# Antibody mutations at the surface of an SCP2 domain

The target is an SCP2 domain-containing protein from Candidatus Marsarchaeota group 2.

Target sequence: MAVFPSPEWLDNYVEALNSDPEFSRSTKGWVWVILFIVEEDGSKHSPGFLIEIADGVCRGHKYYVDAGSVNSPYRIWGPRQAWLDLIQGRIDPTKALGQGRIHVSANQATLGRFVETAKTLLSCLAAVQSDT

Starting antibody Fv, with VH and VL each numbered sequentially: VH: QLQLQESGPGLVKPSETLTLTCTVSGGSISRALDFWVWIRQPPGKGLEWIGHIHFRGNAQYNPSLKSRVTVSVDTSKNQFSLKLNSVAATDTALYYCARDRTTSSLNGMNIWGQGTLVTVSS VL: QSALTQPASVSGSPGQSITISCTGTSSDIGGTDYVSWYQQHPGKAPELMIYKVSNRPSGVSDRFSGSKSGNTASLTISGLQAEDEADYYCSSLKNATVTVFGGGTKLTVL

The two are predicted to dock like this:
Amino acid sequence: MAVFPSPEWLDNYVEALNSDPEFSRSTKGWVWVILFIVEEDGSKHSPGFLIEIADGVCRGHKYYVDAGSVNSPYRIWGPRQAWLDLIQGRIDPTKALGQGRIHVSANQATLGRFVETAKTLLSCLAAVQSDT
Amino acid sequence: QLQLQESGPGLVKPSETLTLTCTVSGGSISRALDFWVWIRQPPGKGLEWIGHIHFRGNAQYNPSLKSRVTVSVDTSKNQFSLKLNSVAATDTALYYCARDRTTSSLNGMNIWGQGTLVTVSS
Amino acid sequence: QSALTQPASVSGSPGQSITISCTGTSSDIGGTDYVSWYQQHPGKAPELMIYKVSNRPSGVSDRFSGSKSGNTASLTISGLQAEDEADYYCSSLKNATVTVFGGGTKLTVL
């Protein structure tokens, strides 16, 4: 069980993604480089992580102590509590996005596909045993 | 300890198909953070990445070889394989298999087989 | 022509420092942190020396260091020793999909 968020937690998250047949199916044929940002109340810096997905598999990942300065064309962010609610199964990804608790950013041409990808990524959070 | 061993023919005739197998021992091929890689090196030349496969079957290939190459995995035998169609003399090389691992504490092809020489000749 | 450009050869004397360059584009070296360096002695398989631009695997001497600026990665070997004579290859992840190698550099220790 690893502390959320941390480098070890990210290893476990990517392991969950690469073990999940739905992740493989839903991301097949695509390349995504996605920055996740965990916003913390009262903190100067928000931790986060970057994942690189190619054709149904996460090929690379990196943890950031300060993700706010990292640029990526695809971003998913929200307050720490929203992430914890997703991890613990208290809210589903569609509601988290629809209620504005989690936000996404992509170019206009790919936004719809990215939202569907984000739902798949967020649904895998509950499979990761996390120390909060 | 994890070891990789290439096996297959050392001599292949032009226009035929080269098939190589890499046997993984001392560990499992079914690892979510590992990628199983084929690399070749023509005599006196540099390394050329051929492609890789994940145990779930997702593969990526060198664009210059993609029309002729297939990589496959057999998790029940703890093996992965390379097929290269329509070989020519320029496919003569030492062929390596390798494990490419991606974790927070290590990234890259950190375990290699010994290599197996394949000569394409009449 | 290989996707990543390295000098064909470099040389140095024992005790000196040498640097090997690896130049690509924004789609490979410039676009990823997954840049690695491999050492290959004659007749042997390559060995991973540097990963993620500047990290050393356990057991690799701190005489080996890596860096990146823009589209160019560099491997620096300080305190050059006879056993450092080998071929060196850079590699990088291109467009988050495929791995590419540099053409290789033969290091001669004089």
């Amino acid at each position: 069980m690893a502390v959320f968020p941390s480098p070890e937690w990210l290893d476990n998250y990517v392991e969950a993604l690469n073990s999940d047949p739905e992740f493989s199916r839903s991301t097949k044929g695509w390349v995504w480089v996605i920055l996740f940002i965990v916003e913390e109340d009262g903190s100067k810096h928000s931790p986060g992580f970057l994942i690189e997905i190619a054709d149904g598999v996460c090929r690379g990942h990196k943890y950031y102590v300060d993700a706010g300065s990292v640029n990526s064309p695809y971003r998913i962010w929200g307050p720490r509590q929203a992430w914890l609610d997703l991890i613990q199964g208290r809210i589903d990804p569609t509601k988290a996005l629809g209620q504005g608790r989690i936000h996404v950013s992509a170019n206009q041409a790919t936004l719809g596909r990215f939202v569907e990808t984000a739902k798949t990524l967020l649904s895998c959070l509950a499979a990761v045993q996390s120390d909060t | 300890q994890l070891q990789l061993q290439e096996s297959g023919p050392g001599l292949v005739k032009p226009s035929e198909t080269l098939t190589l197998t890499c046997t993984v021992s001392g560990g499992s091929i079914s690892r979510a953070l590992d990628f199983w890689v084929w690399i070749r090196q023509p005599p006196g030349k540099g390394l050329e990445w051929i492609g890789h496969i994940h145990f779930r079957g997702n593969a990526q290939y060198n664009p210059s070889l993609k029309s002729r190459v297939t990589v496959s995995v057999d998790t029940s035998k703890n093996q992965f394989s390379l097929k290269l169609n329509s070989v020519a003399a320029t496919d003569t090389a030492l062929y390596y298999c390798a494990r490419d691992r991606t974790t927070s504490s290590l990234n890259g092809m950190n375990i290699w087989g010994q290599g197996t020489l394949v000569t394409v000749s009449s | 022509q290989s996707a990543l450009t390295q000098p064909a050869s470099v040389s140095g004397s024992p005790g000196q420092s040498i640097t090997i360059s690896c130049t690509g584009t924004s789609s490979d070296i410039g676009g990823t942190d997954y840049v690695s360096w491999y050492q290959q002695h004659p007749g042997k398989a390559p060995e991973l020396m540097i990963y993620k631009v500047s990290n050393r695997p356990s057991g690799v001497s701190d005489r080996f260091s890596g860096s990146k600026s823009g589209n160019t990665a560099s491997l620096t070997i300080s305190g050059l020793q006879a056993e450092d004579e080998a071929d060196y290859y850079c590699s990088s992840l291109k467009n988050a999909t495929v791995t590419v190698f540099g053409g290789g550099t033969k290091l001669t220790v004089l």

All structures and binding effects here are computed predictions, not measurements.

## 1. VH R56Y

Compared with the starting design, the VH R56Y mutant is predicted to bind far worse. The arginine, in CDR-H2, rests against S19 and P21 on a helical part of the target. With tyrosine there, the complex cannot be modelled reliably. A rigid ring may be unable to follow this surface as a long, flexible side chain does. Arginine stays.

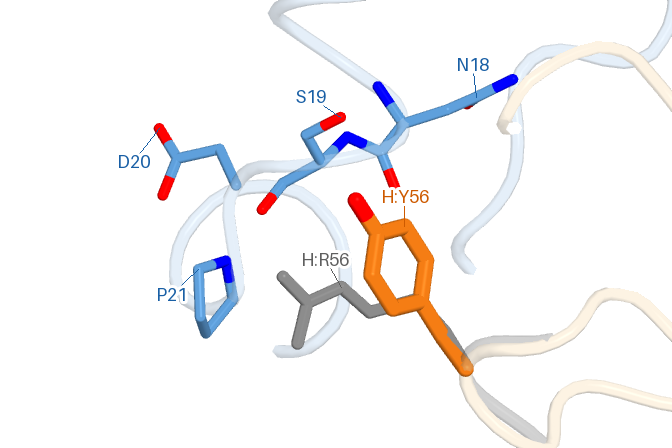
VH R56Y overlaid on the earlier pose near target S19 and P21, with the old side chain gray, the new one orange and target residues blue. In every panel, a dashed line is a polar contact in that particular model; the text goes by what most predictions agree on, which may be fewer bonds.

## 2. VH Q60D

The binder bearing VH Q60D is expected to engage the target less tightly than the starting design does. This CDR-H2 glutamine only grazes target A54 and D55, and the mutant has no dependable pose. One possible cause is repulsion between the new carboxylate and target D55. Glutamine is retained.

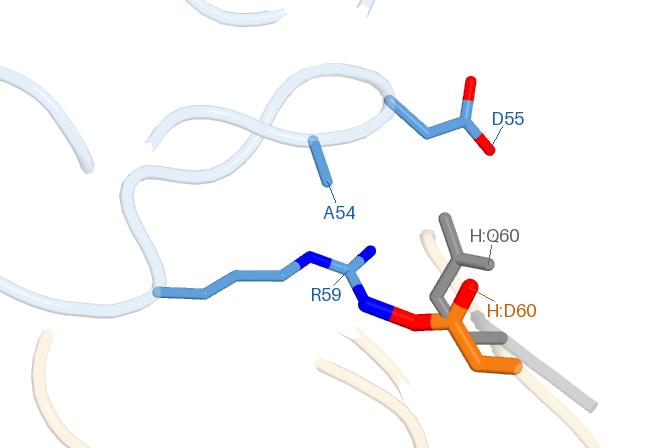
VH Q60D beside target A54, D55 and R59.

## 3. VH Q60V and VL L93Y

Together, VH Q60V and VL L93Y sharply reduce predicted affinity. The glutamine makes little contact, whereas VL L93, in CDR-L3, lies against target R59. Tyrosine might crowd that arginine, but the mutant's placement is uncertain and the two effects cannot be separated. Neither mutation is kept.

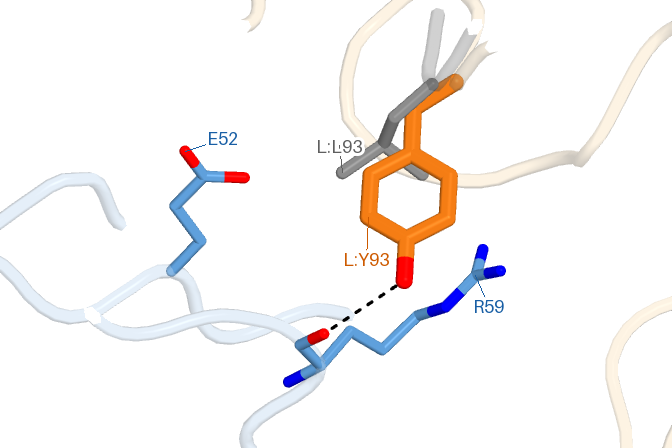
VL L93Y with target E52 and R59.

## 4. VL Y34S and VL L93E

The mutant with VL Y34S and VL L93E is computed to bind far worse than the start, still the best design so far. VL Y34, in CDR-L1, covers target E52 and G60 and hydrogen-bonds to the backbone of target H61. Serine is probably too short to do either job. Glutamate at VL 93 could in principle pair with target R59, but it gives up leucine's nonpolar surface. No convincing complex emerges, and both mutations are dropped.

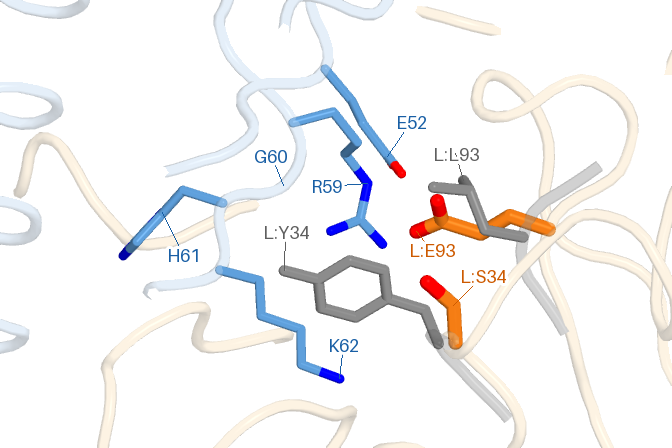
VL Y34S and L93E overlaid on the earlier pose, near target E52, R59, G60 and H61.

## 5. VH N58D

With VH N58D, the binder is predicted to hold the target more tightly than the start does. The CDR-H2 asparagine hydrogen-bonds to target S24 and the backbone of target D55. Aspartate trades these bonds for a salt bridge to K28, in a target loop, while staying against target V57. The charge pair plausibly explains the gain, and this becomes the best design so far.

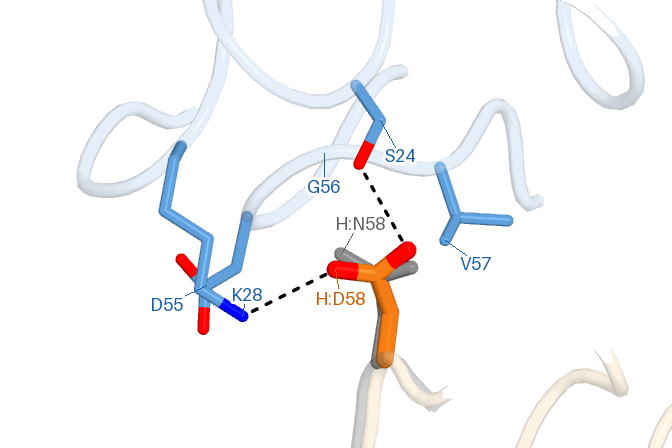
VH N58D among target S24, K28, D55 and V57.

## 6. VH S104A

The VH S104A mutation reduces predicted affinity. This CDR-H3 serine sits against target P7 and hydrogen-bonds to target D11 through both backbone and side chain. Alanine preserves the packing and the backbone bond but has no hydroxyl to offer. VH D100 and T102 also lose their salt bridge and hydrogen bond to target R59, so the cost may spread along the loop. Serine stays.

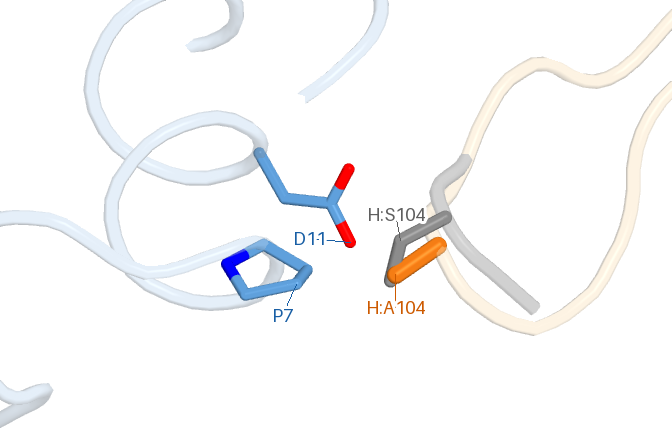
VH S104A next to target P7 and D11.

## 7. VH F55Y and VH D100E

Set against the best design so far, the mutant with VH F55Y and VH D100E is predicted to bind better. In CDR-H2, the phenylalanine has no lasting contact, while tyrosine brushes target N18 and S19. In CDR-H3, glutamate keeps the salt bridge to target R59, and its extra methylene may allow a more comfortable geometry.

Elsewhere, VH L33 gains contact with target D11, VL Y34 with target H61, and VL D33 hydrogen-bonds to target Y64, although VH T102 loses its bond to target R59. Neither mutation can be credited alone, and both are carried forward.

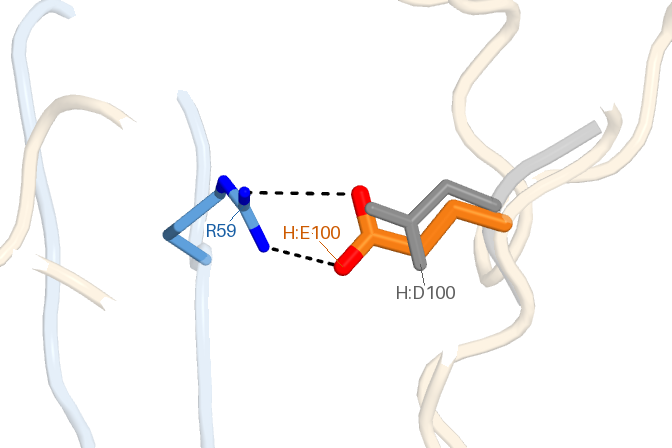
VH D100E with target R59.

## 8. VH D58N and VH S104T

The binder carrying VH D58N and VH S104T is modelled as binding more tightly than the best design so far. Restoring asparagine gives up the salt bridge to target K28 and regains the bond to the target D55 backbone, along with packing on target V57. In this background, both residues hydrogen-bond to target S24.

Threonine at VH 104 keeps serine's contact with target P7 and both bonds to target D11. It also packs against that aspartate, presumably helped by its added methyl group, and VH T102 gains a backbone hydrogen bond to target H61. Both mutations are kept, though the pair does not show that asparagine itself beats aspartate.

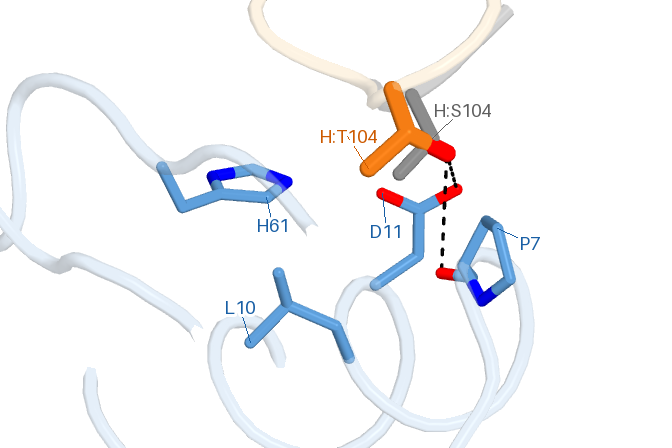
VH S104T among target P7, L10, D11 and H61.

## 9. VH L33Y and VH T102V

Combining VH L33Y with VH T102V greatly lowers computed affinity. The CDR-H1 leucine spans D11, V14 and E15 on a target helix, whereas tyrosine holds only E15. At VH 102, the backbone bond to target H61 disappears, and valine merely skims target R59 and H61. New contacts from VL Y34 to the target K62 backbone and from VL A96 to target E52 apparently fail to compensate. The pair is discarded.

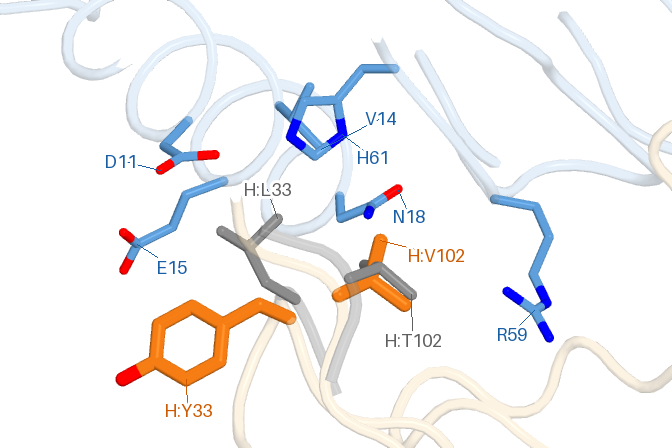
VH L33Y and T102V with target D11, V14, E15, R59 and H61.

## 10. VL A96L

Predicted binding of the VL A96L mutant is better than that of the best design so far. This CDR-L3 alanine only just reaches V31, E52, A54 and R59 on the target's strands. Leucine extends far enough to pack against target E52, probably filling spare room. VL Y34 also gains a hydrogen bond to target E52 and contact with target K62.

These gains appear to outweigh three losses: VL Y34 leaves target G60, VH N58 loses its bond to target S24, and VL T99 loses one to target R59. Leucine is carried forward.

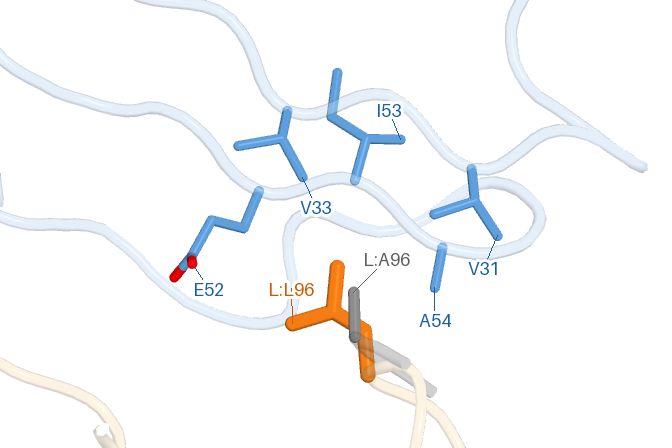
VL A96L near target V31, E52 and A54.

## 11. VH H54I and VH R56F

The binder bearing VH H54I and VH R56F is expected to engage far less tightly than the best design so far. The histidine lies against target N18 and V57, and the arginine against target S19 and P21. The mutant docks differently, with phenylalanine on target V33 and N71 and isoleucine faintly touching target L50 and Y64. Making both side chains hydrophobic seems to spoil the original CDR-H2 fit, and neither is kept.

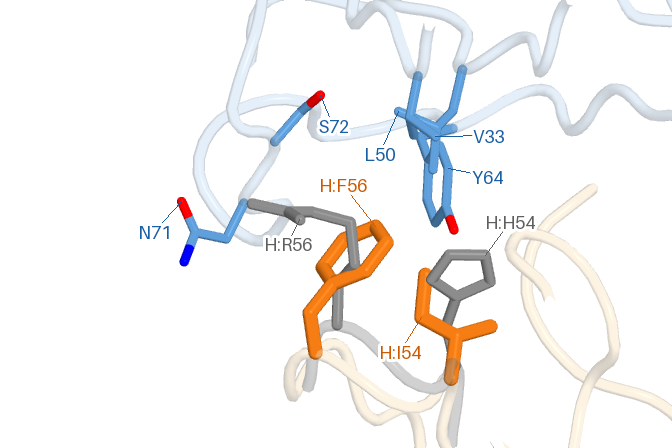
VH H54I and R56F near target V33, L50, Y64 and N71, with the earlier binder overlaid on the mutant's pose.

## 12. VH A32L and VH T103L

The VH A32L and VH T103L mutations strongly reduce predicted affinity. The CDR-H1 alanine nestles against target E15 and N18, with a backbone hydrogen bond to the latter. The CDR-H3 threonine has only marginal contact with target D11 and H61. Either leucine could be too bulky, but there is no trustworthy pose to settle the matter. Both are dropped.

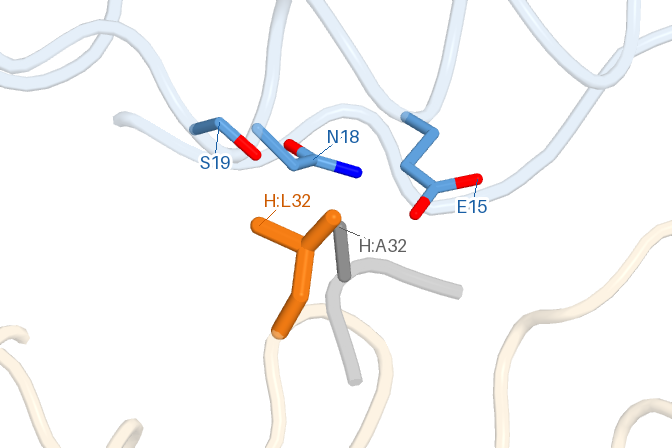
VH A32L beside target E15, N18 and S19.

## 13. VH A32G and VH T104S

The mutant with VH A32G and VH T104S is computed to bind about as well as the best design so far. Glycine loses alanine's packing but makes backbone hydrogen bonds to both target E15 and N18. Serine loses the packing on target D11, keeps both bonds to it, and adds one to the target P7 backbone. VH Y55 also bonds to target S19. The extra hydrogen bonds may balance the lost packing, and the design remains unchanged.

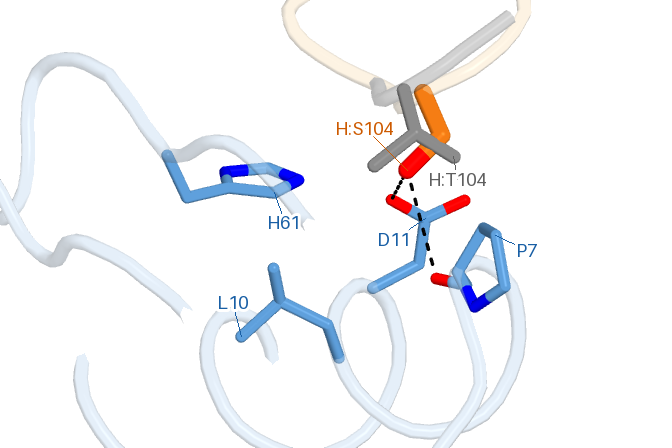
VH T104S with target P7, L10, D11 and H61.

## 14. VL D33T

With VL D33T, the binder is predicted to hold the target far less tightly than the best design so far. This CDR-L1 aspartate lies against target K62 and forms a salt bridge with it. Neutral threonine cannot supply that charge, a likely reason why the mutant has no well-defined placement. Aspartate stays.

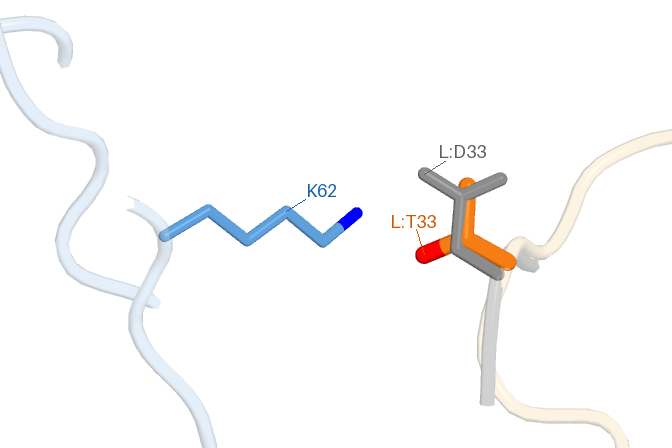
VL D33T overlaid on the earlier pose beside target K62.

## 15. VH A32Q

The VH A32Q mutation greatly reduces predicted affinity. Glutamine keeps alanine's contacts with target E15 and N18, including the backbone bond, and also reaches target S19, while VL Y34 regains target G60. These contacts do not explain the loss. Confining a long polar side chain may carry a cost, but that is conjecture. Alanine is retained.

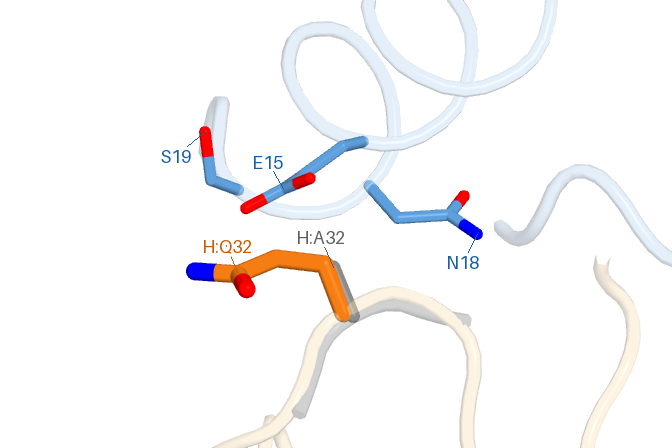
VH A32Q against target E15, N18 and S19.

## What this target wants from a binder

The best design overall is mutant 10, which differs from the start by VH F55Y, VH D100E, VH S104T and VL A96L. It is predicted to bind far better than the start, and its interface is modelled with confidence.

Final sequence: VH: QLQLQESGPGLVKPSETLTLTCTVSGGSISRALDFWVWIRQPPGKGLEWIGHIHYRGNAQYNPSLKSRVTVSVDTSKNQFSLKLNSVAATDTALYYCARERTTTSLNGMNIWGQGTLVTVSS VL: QSALTQPASVSGSPGQSITISCTGTSSDIGGTDYVSWYQQHPGKAPELMIYKVSNRPSGVSDRFSGSKSGNTASLTISGLQAEDEADYYCSSLKNLTVTVFGGGTKLTVL

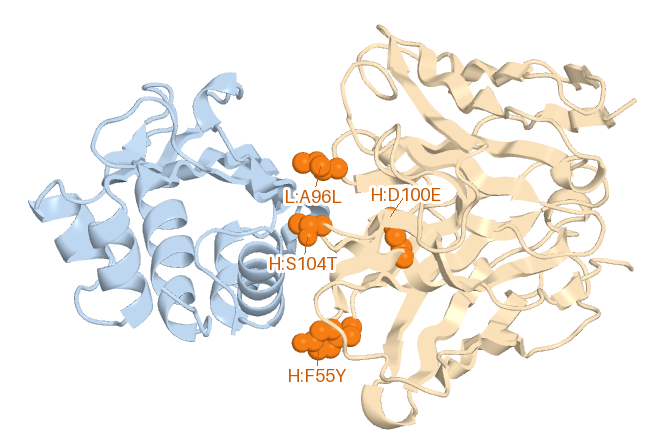
The final complex, with the target pale blue, the binder pale orange and the side chains that differ from the start as orange spheres.

Along the target's strands, the predictions favor acids facing basic residues: VH E100 for target R59 and VL D33 for target K62. Aromatic and aliphatic side chains pack around these pairs. VH F35, VH H52 and VL L93 meet target R59, while VL Y34 and L96 meet target E52, with the tyrosine also bonding to the target H61 backbone.

On the helical side, they favor a hydroxyl at VH 104 for target D11, leucine at VH 33, and a small residue at VH 32 beside target E15 and N18. VH H54 and R56 cover target N18, S19 and P21. VH 58 accommodates either asparagine, for the target D55 backbone, or aspartate, for target K28.

Single mutations argue against tyrosine at VH 56, aspartate at VH 60, glutamine at VH 32, and removing the VH 104 hydroxyl or the VL 33 charge. The predictions also disfavor replacing VH L33, VH H54, VL Y34 or VL L93, though that evidence comes only from paired mutations.